A phenylalanine on a short stretch of helix, with an aspartate three residues along, is the landmark of this binding site. The target is a putative NTP binding protein from Gammaproteobacteria that contains a STAS domain, and the binder is a 73-residue minibinder. All structures and changes in binding described here are computed, and none has been confirmed by measurement.

Target sequence: MSGLNIIDKGAGHYLVEGDLTFATIDKQTVKSLSFLTAYKEITLDLGQVRNTDSAGLALMIEWIKYCRAKRTLLRFSNVPKQLLSMARLSGFDQDAHFAVHLG

Starting binder: MNNFFESIFEIIKKLIKRFKKTKDKEERARMLEIMYQLLKIAIKLYGGDEEDRKEIEKLKKEIRKLREEFENQ

In silico complex, binder last:
């Protein structure tokens, strides 16, 4: 089943699974940010993301910006190599505002 | 300009800047591919905001210029 699911595993841990891509990111995905204020510390586990592209990178950047504005401590775990590669090509791995979230 | 479009435009602008500094042909090709993919998502999600429209058109023209430069190297 292709799609994008963000599953609340409890205690601030969310599992992101499926495709994090142009095809699965729509207006609702972009506007559905309230889950990022449910806990003061959130880990988004990307280990079950099967496919991703630059739309996924854009959404990650948006999630980081939103969490910073809301004072949510956000961390990503198991970030796919595809996303890391795009972040490095664009220089976000060297931008202090964003690099701390990727580790 | 809302936050998501600002995020898209920021990534594109960083890529344009790095494209101009990078000599590696494979990296330059990947940068162009990413820039066009980001334009596609911006167009897909475009909600009618005039400032977003202007920025999309501006970046589209700049990316086209970089692609032409890349193809002529």
């Amino acid at each position: 089943m292709s799609g994008l699911n963000i599953i609340d595993k409890g205690a601030g841990h969310y599992l992101v699974e499926g495709d994090l891509t142009f095809a699965t990111i729509d207006k609702q995905t972009v506007k559905s940010l309230s889950f990022l204020t449910a806990y003061k510390e959130i880990t988004l586990d990307l280990g079950q993301v099967r496919n991703t592209d630059s739309a996924g990178l854009a959404l990650m950047i948006e999630w980081i910006k939103y969490c910073r504005a809301k004072r949510t401590l956000l961390r990503f775990s198991n970030v796919p190599k595809q996303l890391l590669s795009m972040a490095r090509l664009s220089g976000f791995d060297q931008d202090a505002h964003f690099a701390v979230h990727l580790g | 300009m809302n936050n998501f479009f600002e995020s898209i435009f920021e990534i594109i602008k960083k890529l344009i800047k790095r494209f101009k500094k990078t000599k590696d042909k494979e990296e330059r090709a990947r940068m162009l591919e990413i820039m066009y993919q980001l334009l596609k998502i911006a167009i897909k999600l475009y909600g009618g905001d005039e400032e977003d429209r202007k920025e999309i058109e501006k970046l589209k023209k700049e990316i086209r210029k970089l692609r032409e430069e890349f193809e002529n190297q």

The binder's first helix runs past the target's E62, I61 and that landmark, F92. Its second stretches from the target's L89 past S54 to F22. Every change is made in the binder and compared with the parent sequence, meaning the best design so far.

## Trial 1: positions 34 and 45

The changes are I to W at position 34 and L to N at position 45, both in the second helix. I34 rests against the target's M86, and L45 against its D26 and K27. The predicted outcome is a large loss of affinity. No reliable bound arrangement emerges, so new contacts cannot be assigned. Tryptophan may be too bulky, asparagine too polar, or both.

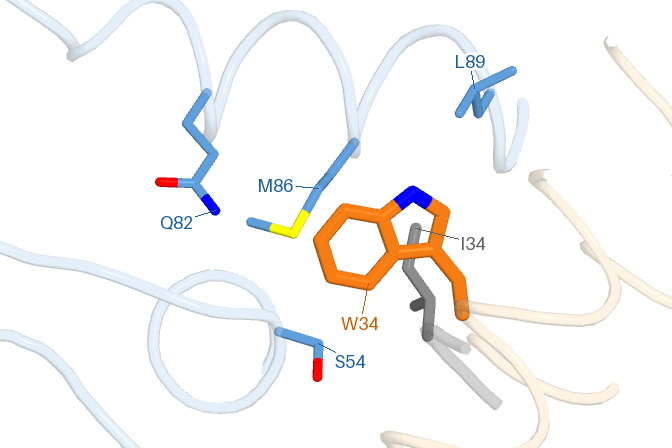
I to W at position 34 near the target's S54, M86 and L89, with the old side chain gray, the new one orange and target residues blue. The close-ups each come from a single predicted structure, whose polar contacts are dashed; a bond that most other predictions lack is treated as absent in the text.

## Trial 2: position 45

Here the change is L to V at position 45, beside the target's D26 and K27. Modelling places the variant about level with the parent sequence, which stays. Valine keeps both contacts, suggesting that a smaller hydrocarbon side chain is enough here.

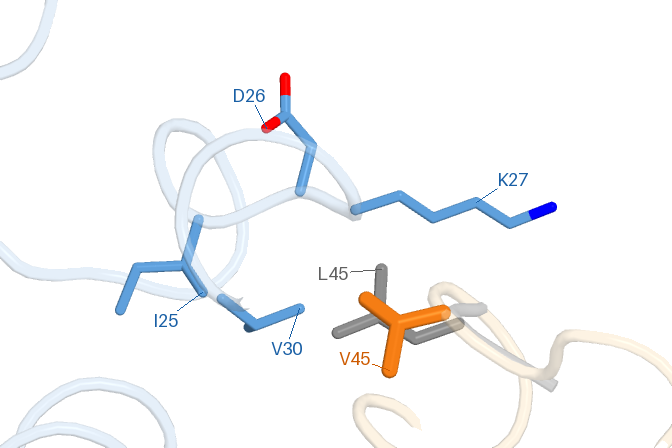
L to V at position 45, with the target's D26, K27 and V30.

## Trial 3: positions 27 and 44

This trial pairs E to L at position 27 with K to W at position 44. E27 touches the target's L89, while K44 lies against its F22 and hydrogen-bonds to the backbone of F22 and I25. If tested, the variant is expected to fall far behind the parent sequence. L27 only grazes L89, W44 keeps the F22 contact without the hydrogen bonds, and the binder's L45 loses both its partners. Losing lysine's backbone bonds may loosen this end, though neither change is isolated.

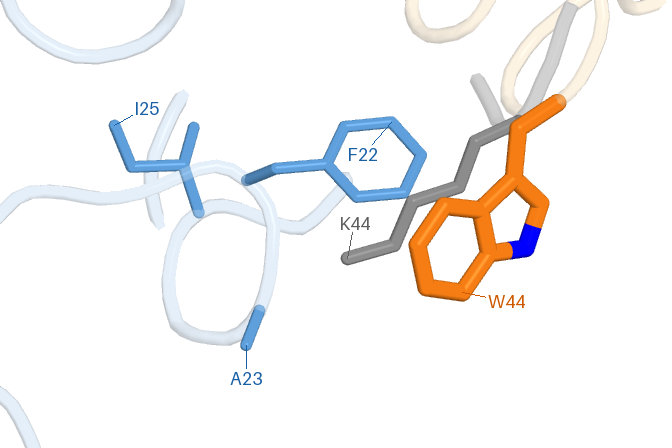
K to W at position 44, with the target's F22, A23 and I25.

## Trial 4: position 34

The change is I to M at position 34, where isoleucine meets the target's M86. The interface is predicted to bind better, and this variant becomes the parent sequence. Methionine keeps M86 and also reaches the target's L89. Its slim, flexible chain probably bridges the two hydrophobic residues in a way that branched isoleucine or rigid tryptophan cannot.

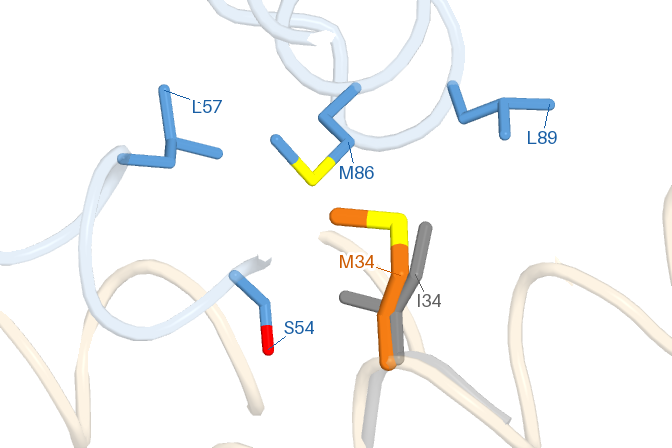
I to M at position 34, with the target's S54, M86 and L89.

## Trial 5: position 45

Next is L to M at position 45, again next to the target's D26 and K27. With methionine, the modelled binder grips the target worse and is set aside. M45 keeps both contacts and adds the target's V30, so the contacts do not explain the loss. Since valine is tolerated, this spot may prefer a compact, branched side chain.

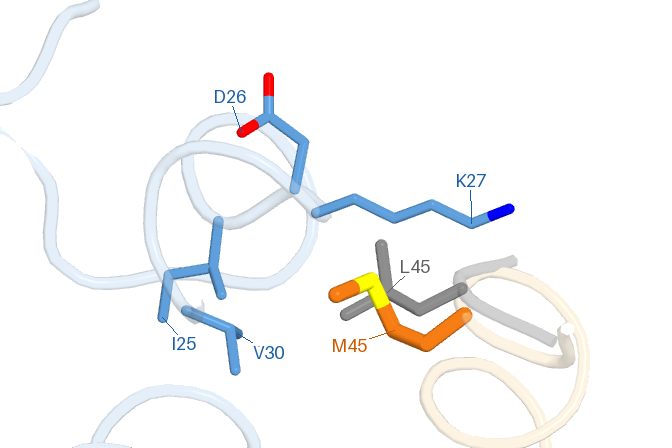
L to M at position 45, with the target's D26, K27 and V30.

## Trial 6: positions 14 and 31

The changes are K to R at position 14 and M to R at position 31. K14, in the first helix, touches the target's F92 and forms a salt bridge with its D95. M31, in the second, just brushes the target's L89. The variant behaves as an improved binder in the prediction, and both changes carry forward.

R14 keeps lysine's partners. R31 settles against L89 and hydrogen-bonds to its backbone, and the binder's L15 now meets L89 too. Arginine offers both a hydrocarbon stem and hydrogen-bond donors, which plausibly suits this spot, but the credit belongs to the pair.

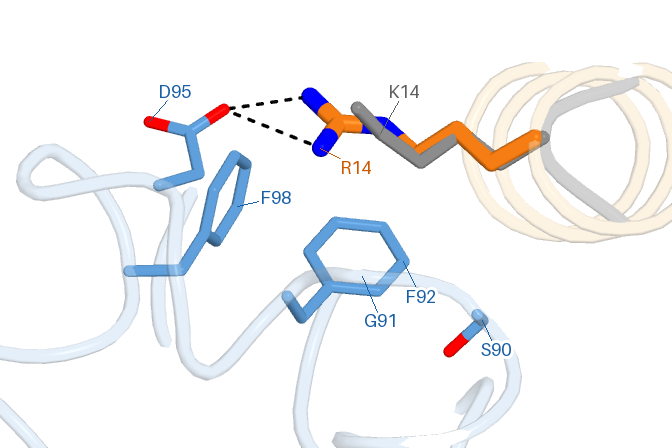
K to R at position 14, with the target's F92 and D95.

## Trial 7: positions 3 and 6

Near the start of the first helix come N to S at position 3 and E to L at position 6. N3 has only slight contact with the target's E62, as does E6 with its K65. The predicted outcome is essentially no change in affinity, so neither is kept. S3 hydrogen-bonds to E62, while L6 remains marginal. At the rim, such a bond may merely replace one with water.

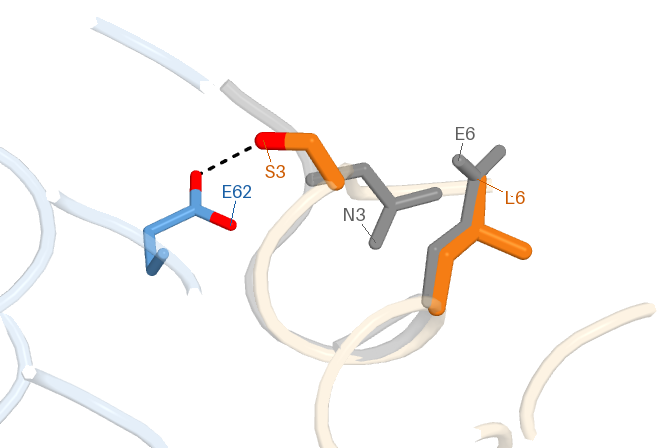
N to S at position 3 and E to L at position 6, with the target's E62.

## Trial 8: positions 3 and 37

N to S at position 3, near the target's E62, now accompanies Q to E at position 37. Q37 touches and hydrogen-bonds to the target's S54. The calculation puts the variant roughly level with the parent sequence, which is retained. S3 again bonds to E62, and E37 engages both the side chain and backbone of S54. The binder's I11, however, loses the target's I61, so gains and losses may cancel.

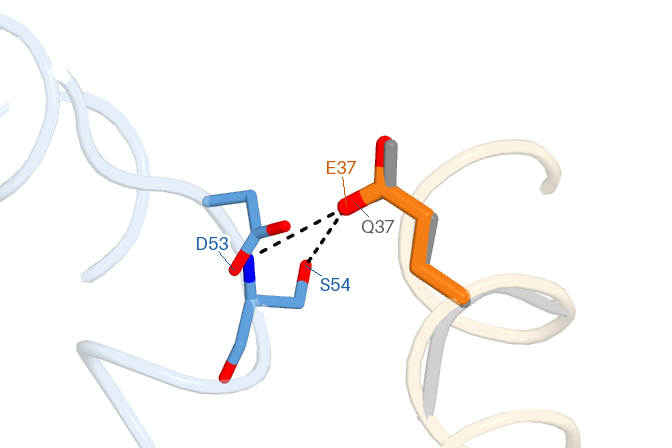
Q to E at position 37, with the target's D53 and S54.

## Trial 9: positions 15 and 27

The changes are L to K at position 15 and E to T at position 27. L15 sits against the target's L89 and S90, and in this parent sequence E27 forms a salt bridge with the target's R88. The variant is expected to come out far behind. K15 hydrogen-bonds to S90 and the L89 backbone, but T27 loses the salt bridge, and the binder's E10 and I11 each lose a hydrophobic contact. The new bonds probably cannot repay partly burying a charge while giving up an ion pair.

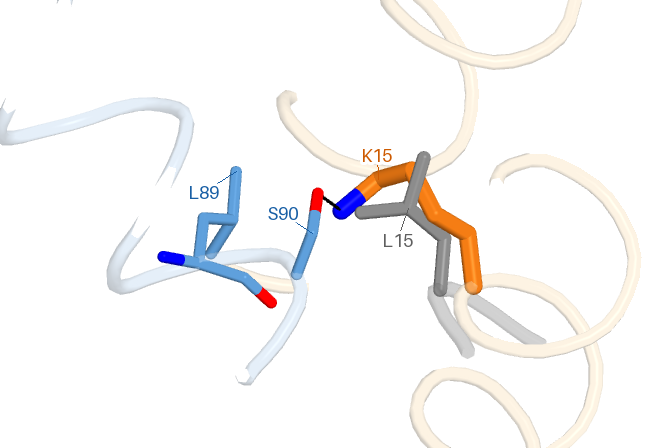
L to K at position 15, with the target's L89 and S90.

## Trial 10: positions 11 and 30

This trial combines I to E at position 11 with R to K at position 30. I11 nestles among the target's L57, A58, I61 and F92. R30 touches the target's L89 and hydrogen-bonds to its S85, close to the like-charged R88. The modelled interface binds worse. E11 bonds to the target's S90 but loses A58 and F92, K30 keeps only L89, and the binder's R14 loses its salt bridge. A carboxylate in a hydrophobic hollow is a likely cost, although position 30 may contribute.

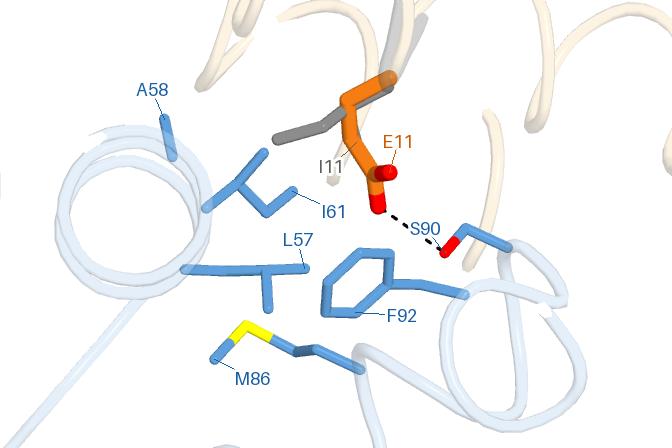
I to E at position 11, with the target's L57, A58, I61, S90 and F92.

## Trial 11: positions 1 and 40

The changes are M to D at position 1 and K to R at position 40. M1, at the binder's tip, skims the target's L33, and K40 leans on its F22. The binder is predicted to grip about the same, and the parent sequence stands. D1 touches the target's Y66, and R40 stays on F22. Either long basic side chain seems able to cover that ring.

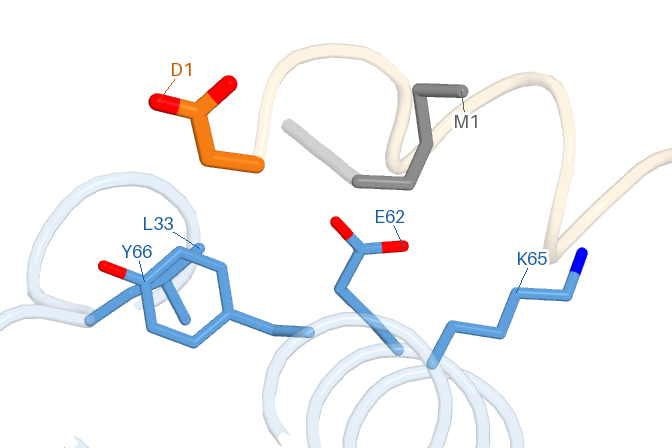
M to D at position 1, with the target's L33 and Y66.

## Trial 12: positions 7 and 41

Here S to V at position 7 joins I to L at position 41. S7 touches and hydrogen-bonds to the target's E62, while I41 meets its F22 and A55. In the model the variant acts as an improved binder, and it becomes the parent sequence.

V7 trades E62 for the target's A58 and I61. L41 keeps isoleucine's partners, and the binder's M34 gains the target's S54. Valine may extend the hydrophobic face between the binder's F4 and I11, though leucine could equally help by fitting better.

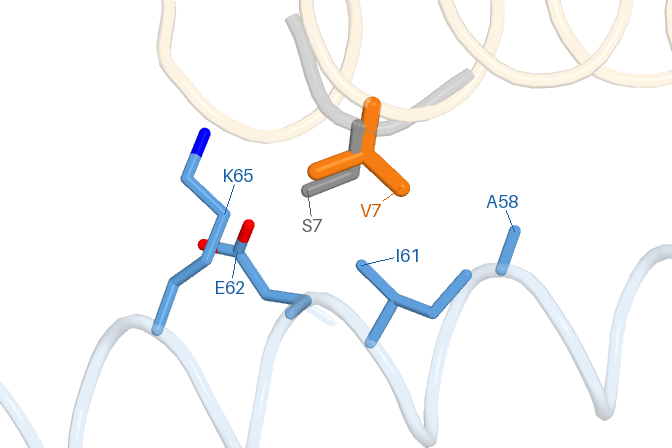
S to V at position 7, with the target's A58, I61 and E62.

## Trial 13: positions 4 and 14

The changes are F to S at position 4 and R to K at position 14. F4 lies among the target's V30, A58, L59 and E62, and R14 engages its F92 and D95. The prediction is a loss of affinity. S4 hardly reaches E62, and K14 keeps F92 without the salt bridge. Removing the ring probably leaves hydrophobic surface uncovered, but the return to lysine may also matter.

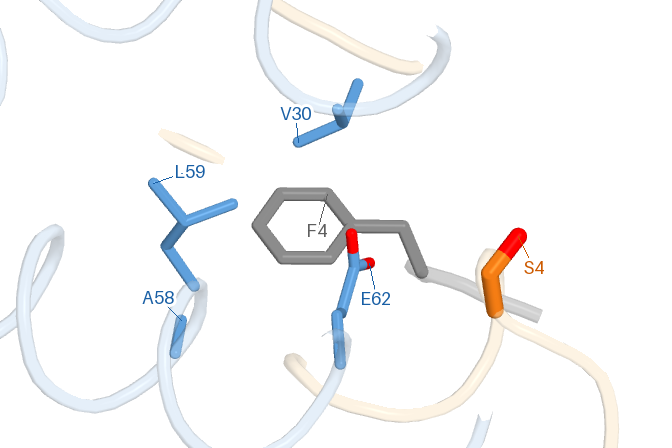
F to S at position 4, with the target's V30, A58, L59 and E62.

## Trial 14: positions 27 and 44

This pair is E to W at position 27 and K to I at position 44. E27 touches the target's L89 and pairs with its R88. K44 contacts the target's F22 and D26 and bonds to the backbone of F22 and I25. The computed comparison places the variant below the parent sequence. W27 keeps only L89, and I44 only F22. As in trial 3, hydrophobic replacements seem unable to make up for the polar links they remove.

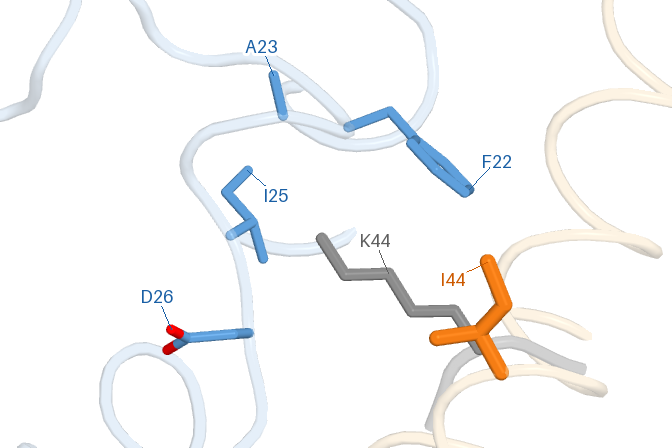
K to I at position 44, with the target's F22, I25 and D26.

## Trial 15: position 3

N to S at position 3 now appears alone, replacing an asparagine that grazes the target's E62. It is expected to come out about level with the parent sequence and is not kept. S3 hydrogen-bonds to the target's E62 and K65, while the binder's E10 loses the target's F92. As in trials 7 and 8, extra bonds at this edge seem to earn little.

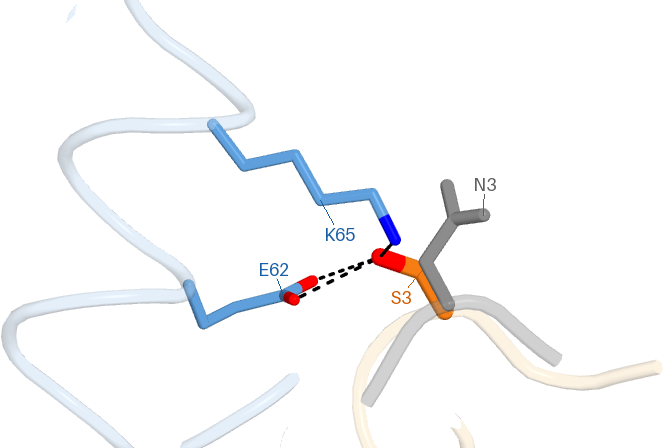
N to S at position 3, with the target's E62 and K65.

## Trial 16: position 2

The change is N to D at position 2, a loop residue with no lasting target contact. The predicted interface binds much as before, so the parent sequence stays. D2 also finds no steady partner, which probably explains why its charge matters so little.

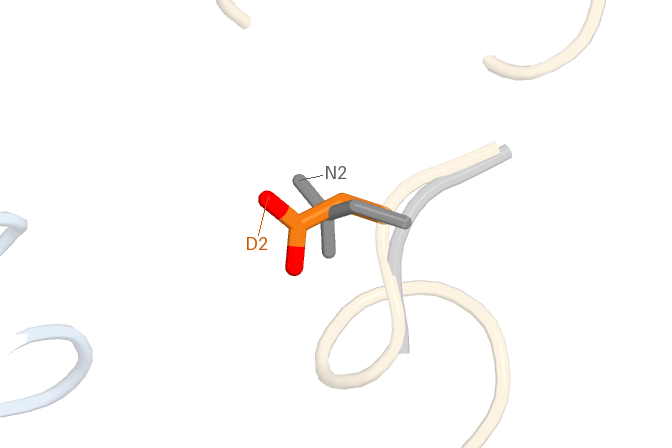
N to D at position 2, with no target residue close enough to draw.

## Trial 17: positions 7 and 10

The changes are V to E at position 7 and E to I at position 10. V7 rests on the target's A58 and I61, and E10 on its F92. The binder's computed grip is worse. I10 keeps F92. E7 forms a salt bridge with the target's K65, but leaves A58 and sits near the negative E62. Repulsion and lost hydrophobic contact may outweigh the new pairing, though the isoleucine's effect is not separated.

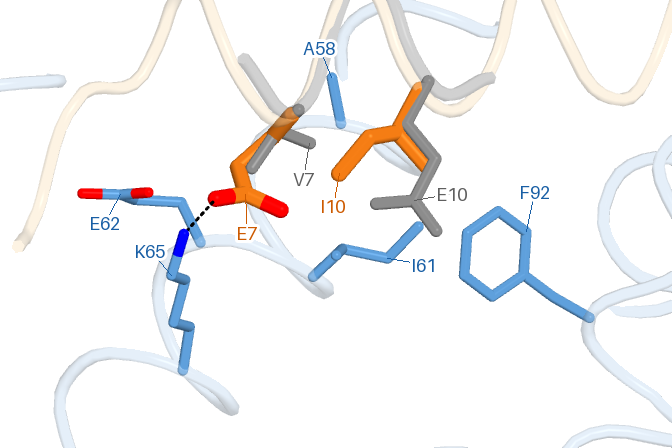
V to E at position 7 and E to I at position 10, with the target's A58, I61, E62, K65 and F92.

## Trial 18: positions 4 and 44

This trial makes F to M at position 4 and K to Q at position 44. F4 contacts the target's V30, A58, L59 and E62, while K44 touches its F22 and D26 and bonds to the F22 and I25 backbone. The variant is predicted to be a weaker binder. M4 keeps all of phenylalanine's partners, but Q44 loses D26 and the bond to F22. Methionine may fill the space less snugly, or glutamine may hold the backbone less well.

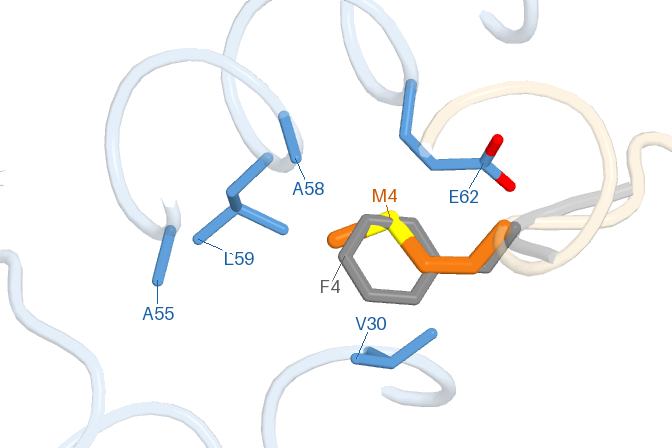
F to M at position 4, with the target's V30, A58, L59 and E62.

## The resulting design

The best design is the one from trial 12. It carries S to V at position 7, K to R at position 14, M to R at position 31, I to M at position 34 and I to L at position 41. It is predicted to bind far better than the starting binder, with a confidently modelled interface.

Final binder: MNNFFEVIFEIIKRLIKRFKKTKDKEERARRLEMMYQLLKLAIKLYGGDEEDRKEIEKLKKEIRKLREEFENQ

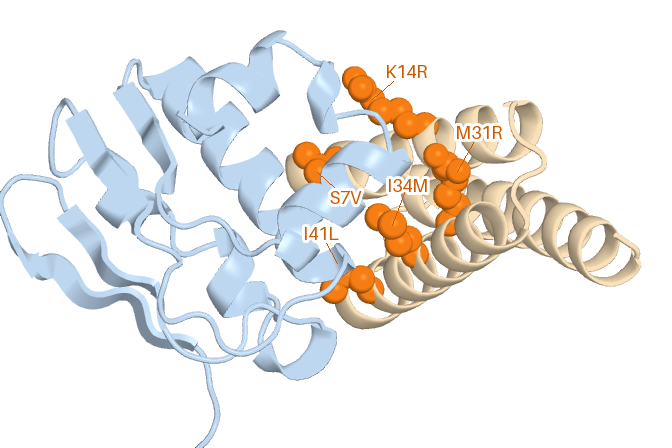
The whole final complex, with the target pale blue, the binder pale orange and side chains that differ from the start as orange spheres.

## What this target wants

The predictions favor a hydrophobic face on the binder's first helix: an aromatic ring at position 4, valine at 7, isoleucine at 11 and leucine at 15. Together these cover the target from V30 through A58 and I61 to F92 and L89. On the second helix they favor flexible methionine at 34, the only gain traced to a single change, with leucine at 41 and leucine or valine at 45.

Around that core, the favored design places long charged side chains with specific partners. The binder's R14 and E27 pair with the target's D95 and R88, its R31 bonds to the target backbone at L89, and its K44 does so at F22 and I25.

The predictions argue against methionine at 45 and, on evidence from paired changes, against charges at 7, 11 or 15, tryptophan at 34, asparagine at 45, and replacing F4, E27 or K44. Changes at the binder's first three positions make little predicted difference, even when they add hydrogen bonds.